# Side-chain requirements of a minibinder against a DUF3189 protein

The site on this DUF3189 domain-containing protein from Clostridia poses a mixed chemical problem. Nonpolar side chains lie among charged residues and loop backbone, so a binder must cover greasy surface while accommodating polar groups that would otherwise bond to water.

Target sequence: MKVIYSCYWGSYLAVVAASLHLELIDVNKYNKNDILSLRLFNKISDMELGELFFIGIDDKKSEIYVMGSKNSGKILEKALKGVAEIYGFGKDSVMLIDLNPYYNILLLLGILLIKRLGLIKTGMKLVLKGIAKNYDKIIKKVQCVKAEPIYEGNKQEVNR

Starting binder, with 63 residues and three helices: PSPEEVAAMMLNRLLKSAVLIFPPEAAEGLKKAFAEVLPKAMEKFKDDKELGRLLQMVHEMNN

Co-folded model of the target and the binder:
């Protein structure tokens, strides 16, 4: 199983979600210093949007990736599932989890300060506050992903 | 670049990443895998107006 967490830039929400999935950061308590220490956090450039970055393998042997997709997550997912089918895998061998709904005004403003104005210190404070505001929602989304029958490797068939 | 051109650039990078993550291949195998997968994806999605258009743009970027 391959799980891709995606968001507009890839290097904020998607990195946090993938790290929560792999338990690289505390799933129970927000800690901004743990997030700042993540390898890819704030490190994916616009020239790398669409590229899959491997983060790790979870306890169910699923491979976890991140990707920056802007607003094109659905069409990129369709293409990726098509490639899986071309290689003889089922289209359910990959999942794309779009985290764009978890942006908020603080997170967006912080990212724009970093990327457009070069105000790294101030922008990062806002990014971390924005992530903290939605942290519990992101955790719940990751838990829902891990509860999906496809992720657990079980096929859901209705026995009749 | 236009929003469509940006989407095509992301799709190009995604397809090149995807051939790495499905089969483990030597470097020459990776180049061949992309060259094989792109025409198959174009045929698979020929009737999908948006994805078919983006795949055509990816084809033009690589030829």
């Amino acid at each position: 199983m391959k799980v891709i967490y995606s968001c507009y830039w890839g290097s904020y929400l998607a990195v946090v979600a993938a790290s929560l999935h792999l338990e690289l950061i505390d799933v129970n308590k927000y800690n901004k210093n743990d997030i700042l220490s993540l390898r890819l956090f704030n490190k994916i450039s616009d020239m790398e949007l669409g590229e899959l970055f491997f983060i790790g393998i979870d306890d169910k042997k699923s491979e976890i990736y991140v990707m920056g997709s802007k607003n094109s997550g659905k069409i990129l997912e369709k293409a990726l599932k098509g490639v899986a089918e071309i290689y003889g895998f089922g289209k359910d061998s990959v999942m794309l989890i779009d985290l764009n709904p978890y942006y908020n005004i603080l997170l967006l403003l912080g990212i724009l300060l970093i990327k457009r104005l070069g105000l790294i210190k101030t922008g990062m404070k806002l990014v971390l506050k924005g992530i903290a505001k939605n942290y519990d929602k992101i955790i719940k989304k990751v838990q829902c992903v891990k509860a999906e029958p496809i992720y657990e490797g079980n096929k859901q068939e209705v026995n009749r | 670049p236009s929003p469509e051109e940006v989407a095509a650039m992301m799709l190009n990078r995604l397809l090149k990443s995807a051939v790495l993550i499905f089969p483990p291949e030597a470097a020459e195998g990776l180049k061949k895998a992309f060259a094989e997968v792109l025409p198959k994806a174009m045929e698979k999605f020929k009737d999908d107006k948006e994805l078919g258009r983006l795949l055509q743009m990816v084809h033009e970027m690589n030829n």

All structures and outcomes here come from computation, not from an assay. Each round makes one binder mutation in the baseline, the best design up to that point.

## 1. p.Leu51Lys

Upon p.Leu51Lys, the complex is predicted to form far less readily. Leu51, in binder helix 3, rests against target Ile75, Lys78 and Ala79. The variant cannot be placed reliably, so its contacts are unknown. A plausible cause is the cost of putting a positive charge on a largely nonpolar patch beside target Lys78. Leucine stays.

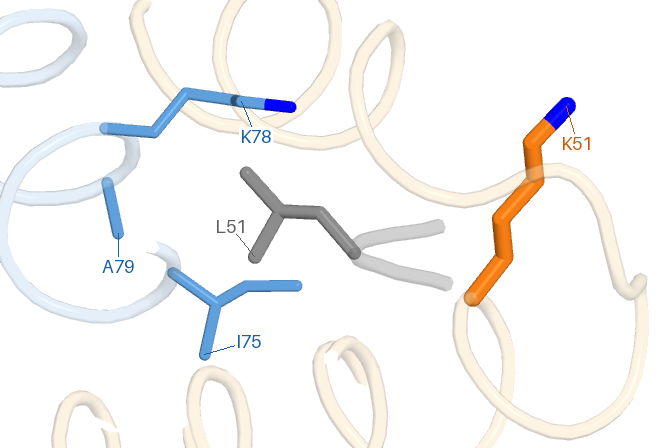
Mutation p.Leu51Lys, overlaid on the earlier pose, with the old side chain gray, the new one orange, and target Ile75, Lys78 and Ala79 blue. Dashes in these pictures mark polar contacts in a single prediction; the description keeps to bonds found in a majority of the models.

## 2. p.Val37Ile

Relative to the baseline, p.Val37Ile seems to leave predicted complex formation unaffected. At this helix 2 position, both side chains meet target Val83, Ile86 and Tyr87. The extra carbon apparently fits but reaches no new partner, and valine is retained.

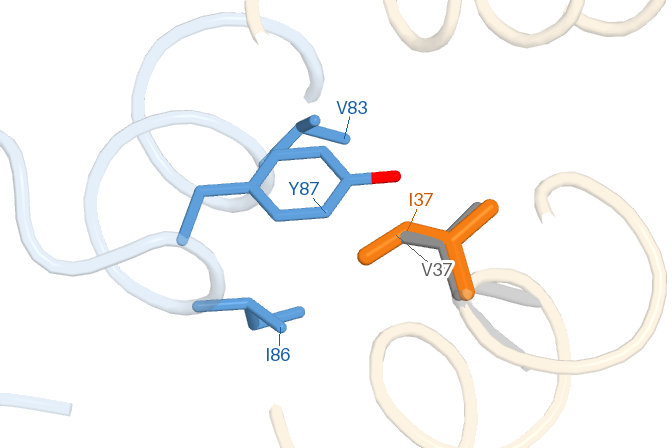
Mutation p.Val37Ile beside target Val83, Ile86 and Tyr87.

## 3. p.Lys44Asn

Carrying p.Lys44Asn, the binder is unchanged in predicted binding. Lys44, in helix 2, lies against target Gly82, Glu85 and Ile86 and forms a salt bridge with Glu85. The shorter, neutral asparagine only grazes Ile86. The ion pair may contribute little because water competes for both charges. The mutation is not adopted.

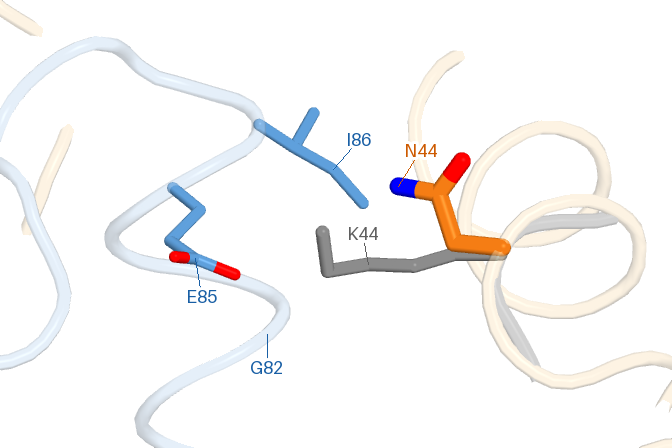
Mutation p.Lys44Asn with target Gly82, Glu85 and Ile86.

## 4. p.Leu14Ile

Upon p.Leu14Ile, the modelled complex forms about as readily. Leu14, in helix 1, contacts target Leu52, Leu76 and Leu80 and shares a main-chain hydrogen bond with Gly50. Isoleucine loses that bond and the Leu52 contact, touching target Gly50, Met67, Leu76 and Leu80. Binder Val6 and Arg13 also shed contacts with target loops. The new packing may offset these losses, and the baseline stands.

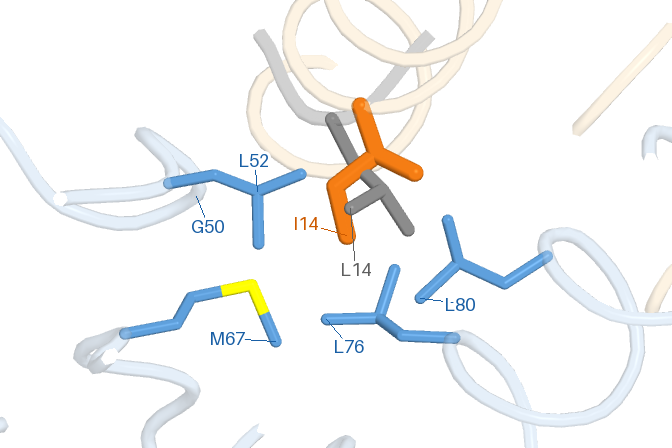
Mutation p.Leu14Ile among target Gly50, Leu52, Met67, Leu76 and Leu80.

## 5. p.Gln56Glu

Compared with the baseline, p.Gln56Glu appears to make no difference to computed complex formation. Neither residue at this helix 3 position touches the target consistently, so the added negative charge has no evident partner there. Glutamine remains.

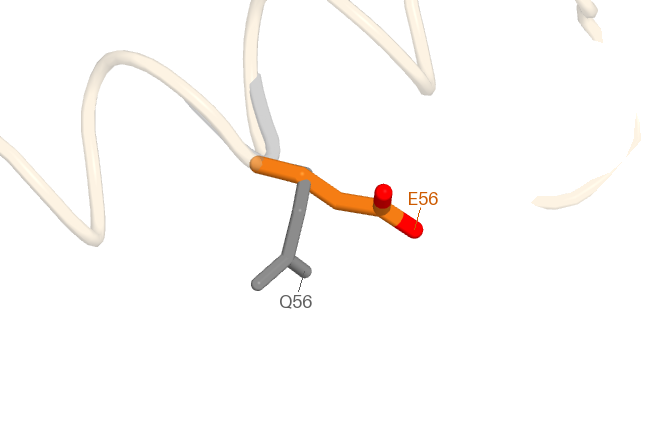
Mutation p.Gln56Glu, with no target residue near enough to draw.

## 6. p.Phe45Val

With p.Phe45Val, the binder is expected to bind about as well as the baseline. Phe45, in helix 2, covers target Lys78 and Gly82, whereas valine makes no lasting contact. Binder Val37, Lys44 and Leu51 also lose some packing, but binder Pro23 and Ala26 reach target Phe89 and Tyr87, respectively. These shifts may balance out. Phenylalanine is kept.

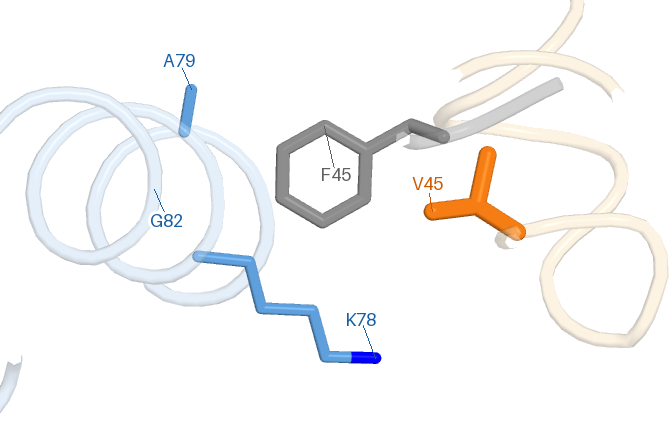
Mutation p.Phe45Val near target Lys78, Ala79 and Gly82.

## 7. p.Leu14Val

Upon p.Leu14Val, the complex is predicted to form as readily as before. Valine gives up target Leu52 but preserves the main-chain bond to Gly50 and sits against Gly50, Leu76 and Leu80. A smaller aliphatic group thus seems sufficient for this leucine-rich patch. The baseline does not change.

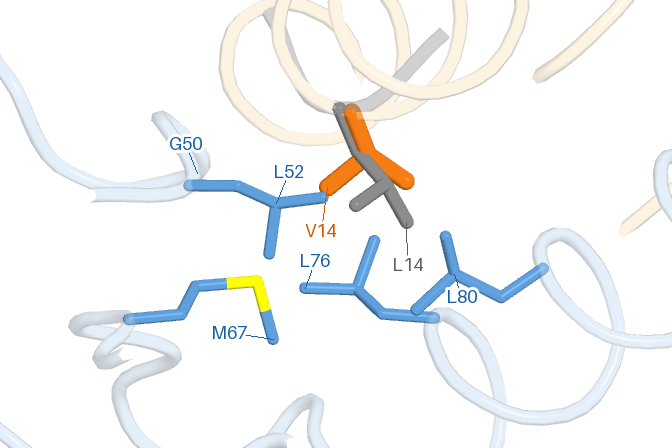
Mutation p.Leu14Val among target Gly50, Leu52, Met67, Leu76 and Leu80.

## 8. p.Met10Leu

Relative to the baseline, p.Met10Leu seems neutral for modelled complex formation. Met10, in helix 1, spans target loop residues Leu49, Gly50, Ser69 and Lys70. Leucine keeps these and adds target Leu76, while binder Arg13 loses target Glu48 and binder Val37 loses target Val83. The two similarly sized nonpolar residues appear interchangeable, and methionine stays.

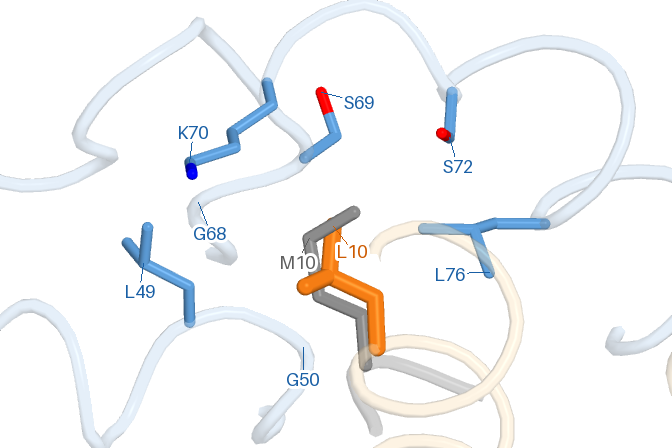
Mutation p.Met10Leu with target residues including Leu49, Gly50, Ser69, Lys70 and Leu76.

## 9. p.Lys32Ile

Carrying p.Lys32Ile, the binder is greatly improved in predicted binding. Lys32, in the loop between helices 1 and 2, has no stable contact with the target. Isoleucine settles against target Ile86 and Tyr87, and its backbone hydrogen-bonds to Tyr87, although binder Val37 loses touch with Ile86.

The gain probably arises because a nonpolar side chain can shield these two target residues from water, whereas lysine prefers to remain solvated. That packing may also position the loop for the hydrogen bond. This variant becomes the baseline.

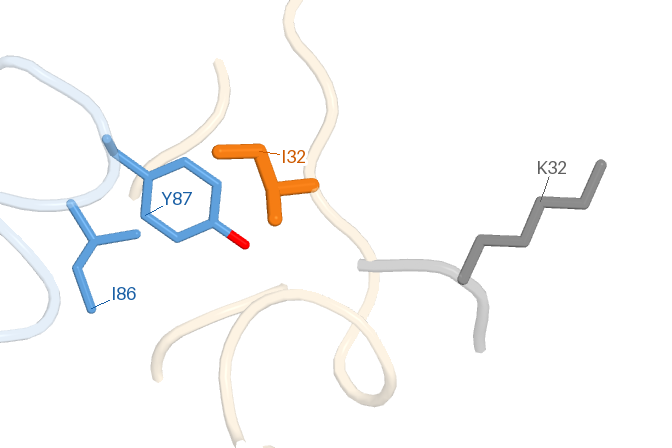
Mutation p.Lys32Ile beside target Ile86 and Tyr87, with the old binder overlaid on the new pose.

## 10. p.Leu14Tyr

Upon p.Leu14Tyr, the modelled complex forms less readily. Tyrosine retains target Leu52, Leu76 and Leu80, adds packing against Gly50, Met67 and Ala79, and hydrogen-bonds to the backbone of Leu76 and Leu80. However, the main-chain bond to target Gly50 disappears, and binder Met10 and Arg13 lose contact with that glycine.

Isoleucine loses the same bond without penalty, so the likelier cause is the ring's bulk or the burial of its hydroxyl. More contacts need not mean a better fit, and the mutation is dropped.

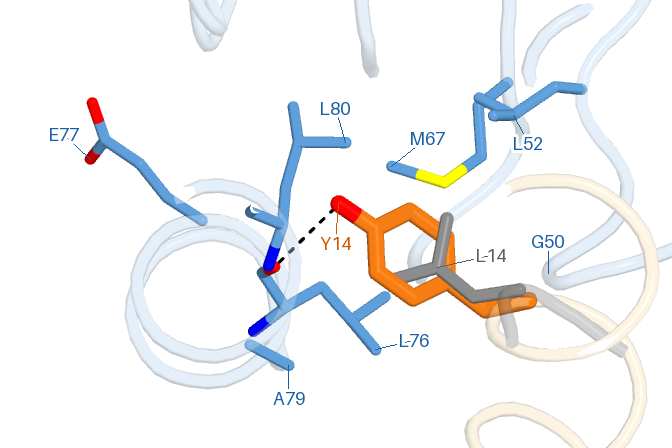
Mutation p.Leu14Tyr with target residues including Gly50, Leu52, Met67, Leu76, Ala79 and Leu80.

## 11. p.Leu51Tyr

Relative to the baseline, p.Leu51Tyr seems to disfavor predicted complex formation. Like leucine, tyrosine meets target Ile75, Lys78 and Ala79. Elsewhere, binder Leu14 gains target Met67, while binder Val37 and Lys44 lose target Val83 and Gly82, respectively. Those losses also occur harmlessly in round 6, so the contacts do not settle the cause. Together with the lysine result, this suggests a preference for a compact, nonpolar residue. Leu51 remains.

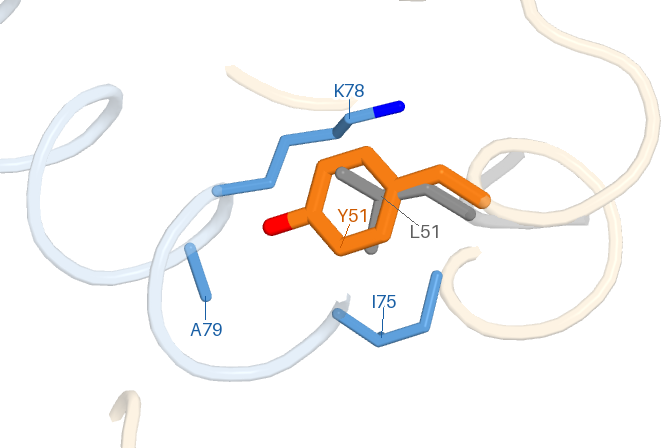
Mutation p.Leu51Tyr against target Ile75, Lys78 and Ala79.

## 12. p.Ala33Ser

Carrying p.Ala33Ser, the binder improves on the baseline in computed binding. Neither residue at this loop position holds a contact with the target, so contacts do not explain the gain. The hydroxyl might favor a useful loop shape next to binder Ile32, but this is conjecture. Ser33 is carried forward.

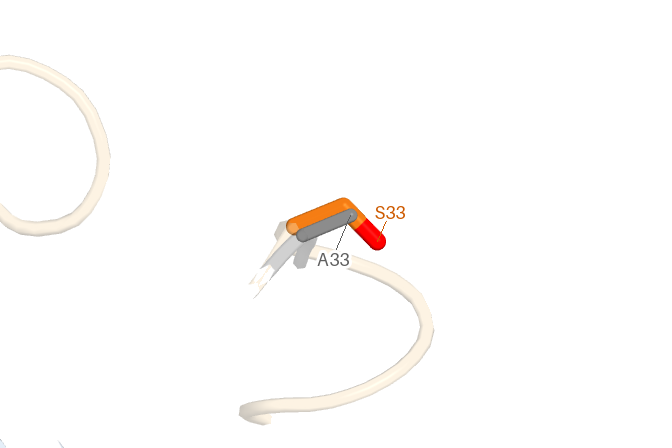
Mutation p.Ala33Ser, with no target residue close enough to show.

## 13. p.Glu50Asp

Upon p.Glu50Asp, the complex is expected to form about as readily. Glu50, in helix 3, leans on target Ile75, which the shorter aspartate scarcely reaches. Binder Phe22 and Pro23 also lose target Leu80 and Tyr87, respectively. These contacts appear dispensable here, and the baseline keeps glutamate.

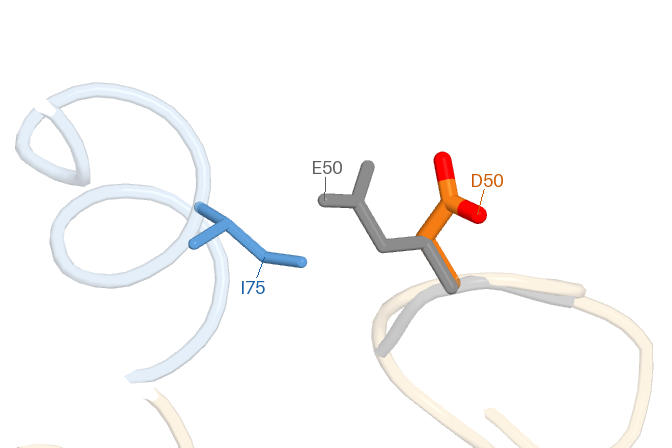
Mutation p.Glu50Asp next to target Ile75.

## 14. p.Glu50Met

Against the baseline, p.Glu50Met seems to leave modelled complex formation unaffected. Methionine maintains the contact with target Ile75, while binder Phe22 again loses target Leu80. Since neither shortening the side chain nor removing its charge matters much, position 50 is probably peripheral. The mutation is set aside.

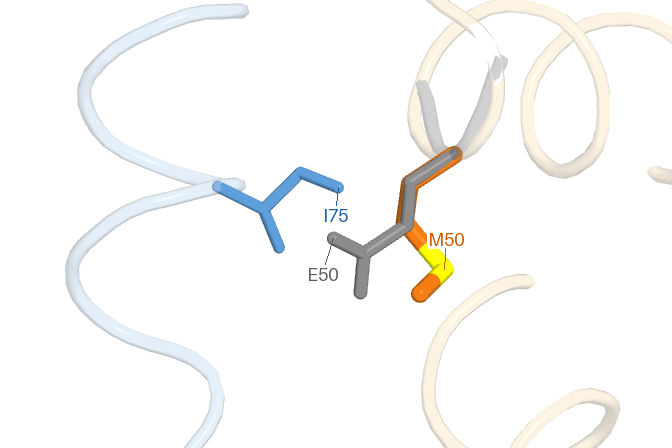
Mutation p.Glu50Met next to target Ile75.

## 15. p.Ile21Arg

With p.Ile21Arg, the binder is essentially unchanged in predicted binding. Ile21, in helix 1, touches target Lys2, Leu52 and Tyr65, and its backbone hydrogen-bonds to Lys2. Arginine keeps only Tyr65, and binder Val19 loses target Tyr87. The contacts do not reveal why these losses are tolerated. Isoleucine is retained.

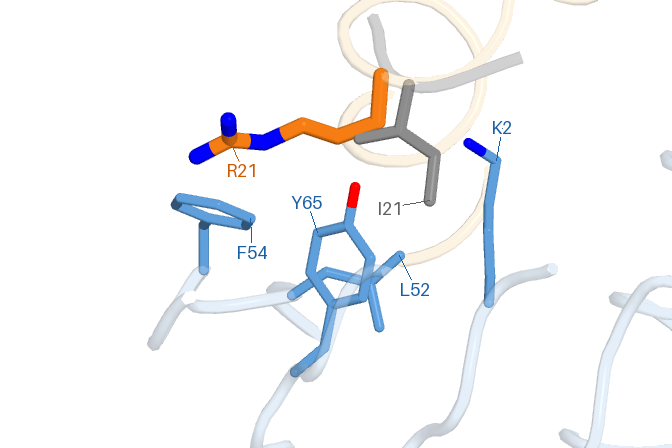
Mutation p.Ile21Arg near target Lys2, Leu52, Phe54 and Tyr65.

## 16. p.Ile32Tyr

Upon p.Ile32Tyr, the complex is predicted to form more readily. Tyrosine preserves the packing against target Ile86 and Tyr87 and the backbone hydrogen bond to Tyr87. Binder Ala26 and Leu30 now also meet Tyr87, though Val19 leaves it, and binder Lys44 gains target Ile86. The broad aromatic ring may help the loop close around this end of the target helix. The mutation is adopted.

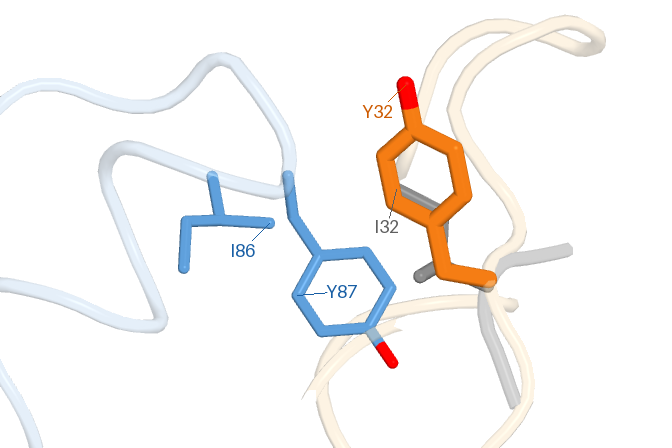
Mutation p.Ile32Tyr beside target Ile86 and Tyr87.

## Final design and target preferences

The best design combines p.Lys32Tyr and p.Ala33Ser. It is predicted to bind far better than the starting binder, and its interface is modelled with confidence.

Final sequence: PSPEEVAAMMLNRLLKSAVLIFPPEAAEGLKYSFAEVLPKAMEKFKDDKELGRLLQMVHEMNN

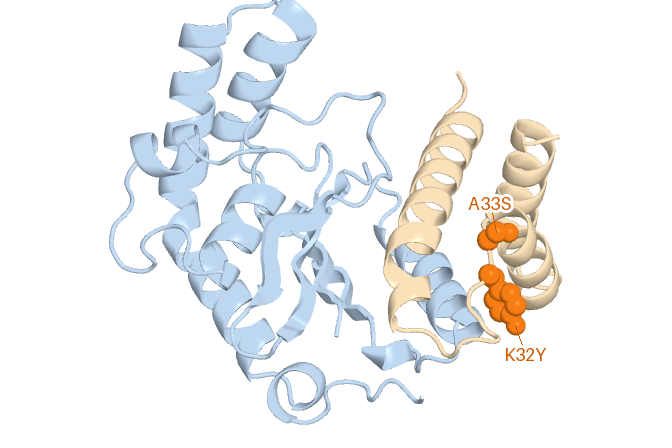
The whole final complex, with the target pale blue, the binder pale orange, and side chains that differ from the start as orange spheres.

The predictions most clearly favor a hydrophobic or aromatic residue at binder position 32, covering target Ile86 and Tyr87. Isoleucine far outperforms lysine, and tyrosine, tested only alongside Ser33, does better still. Serine is preferred to alanine at position 33, for reasons that remain unclear.

Aliphatic residues are favored at binder position 14, facing target Leu76 and Leu80, and leucine is the best of those tried at position 51, facing target Ile75 and Ala79. In the modelled interface, binder Phe22 also fills a hydrophobic patch around target Val83, Tyr87 and Phe89, while binder Arg13 and Ser17 hydrogen-bond to target loop backbone, although no round tests these three. The individual substitutions tried at binder positions 10, 21, 37, 44, 45, 50 and 56 make little difference.

Overall, the predictions favor a binder that wraps its loop around target Tyr87 and keeps compact nonpolar side chains at positions 14 and 51, avoiding tyrosine at either and, above all, lysine at 51.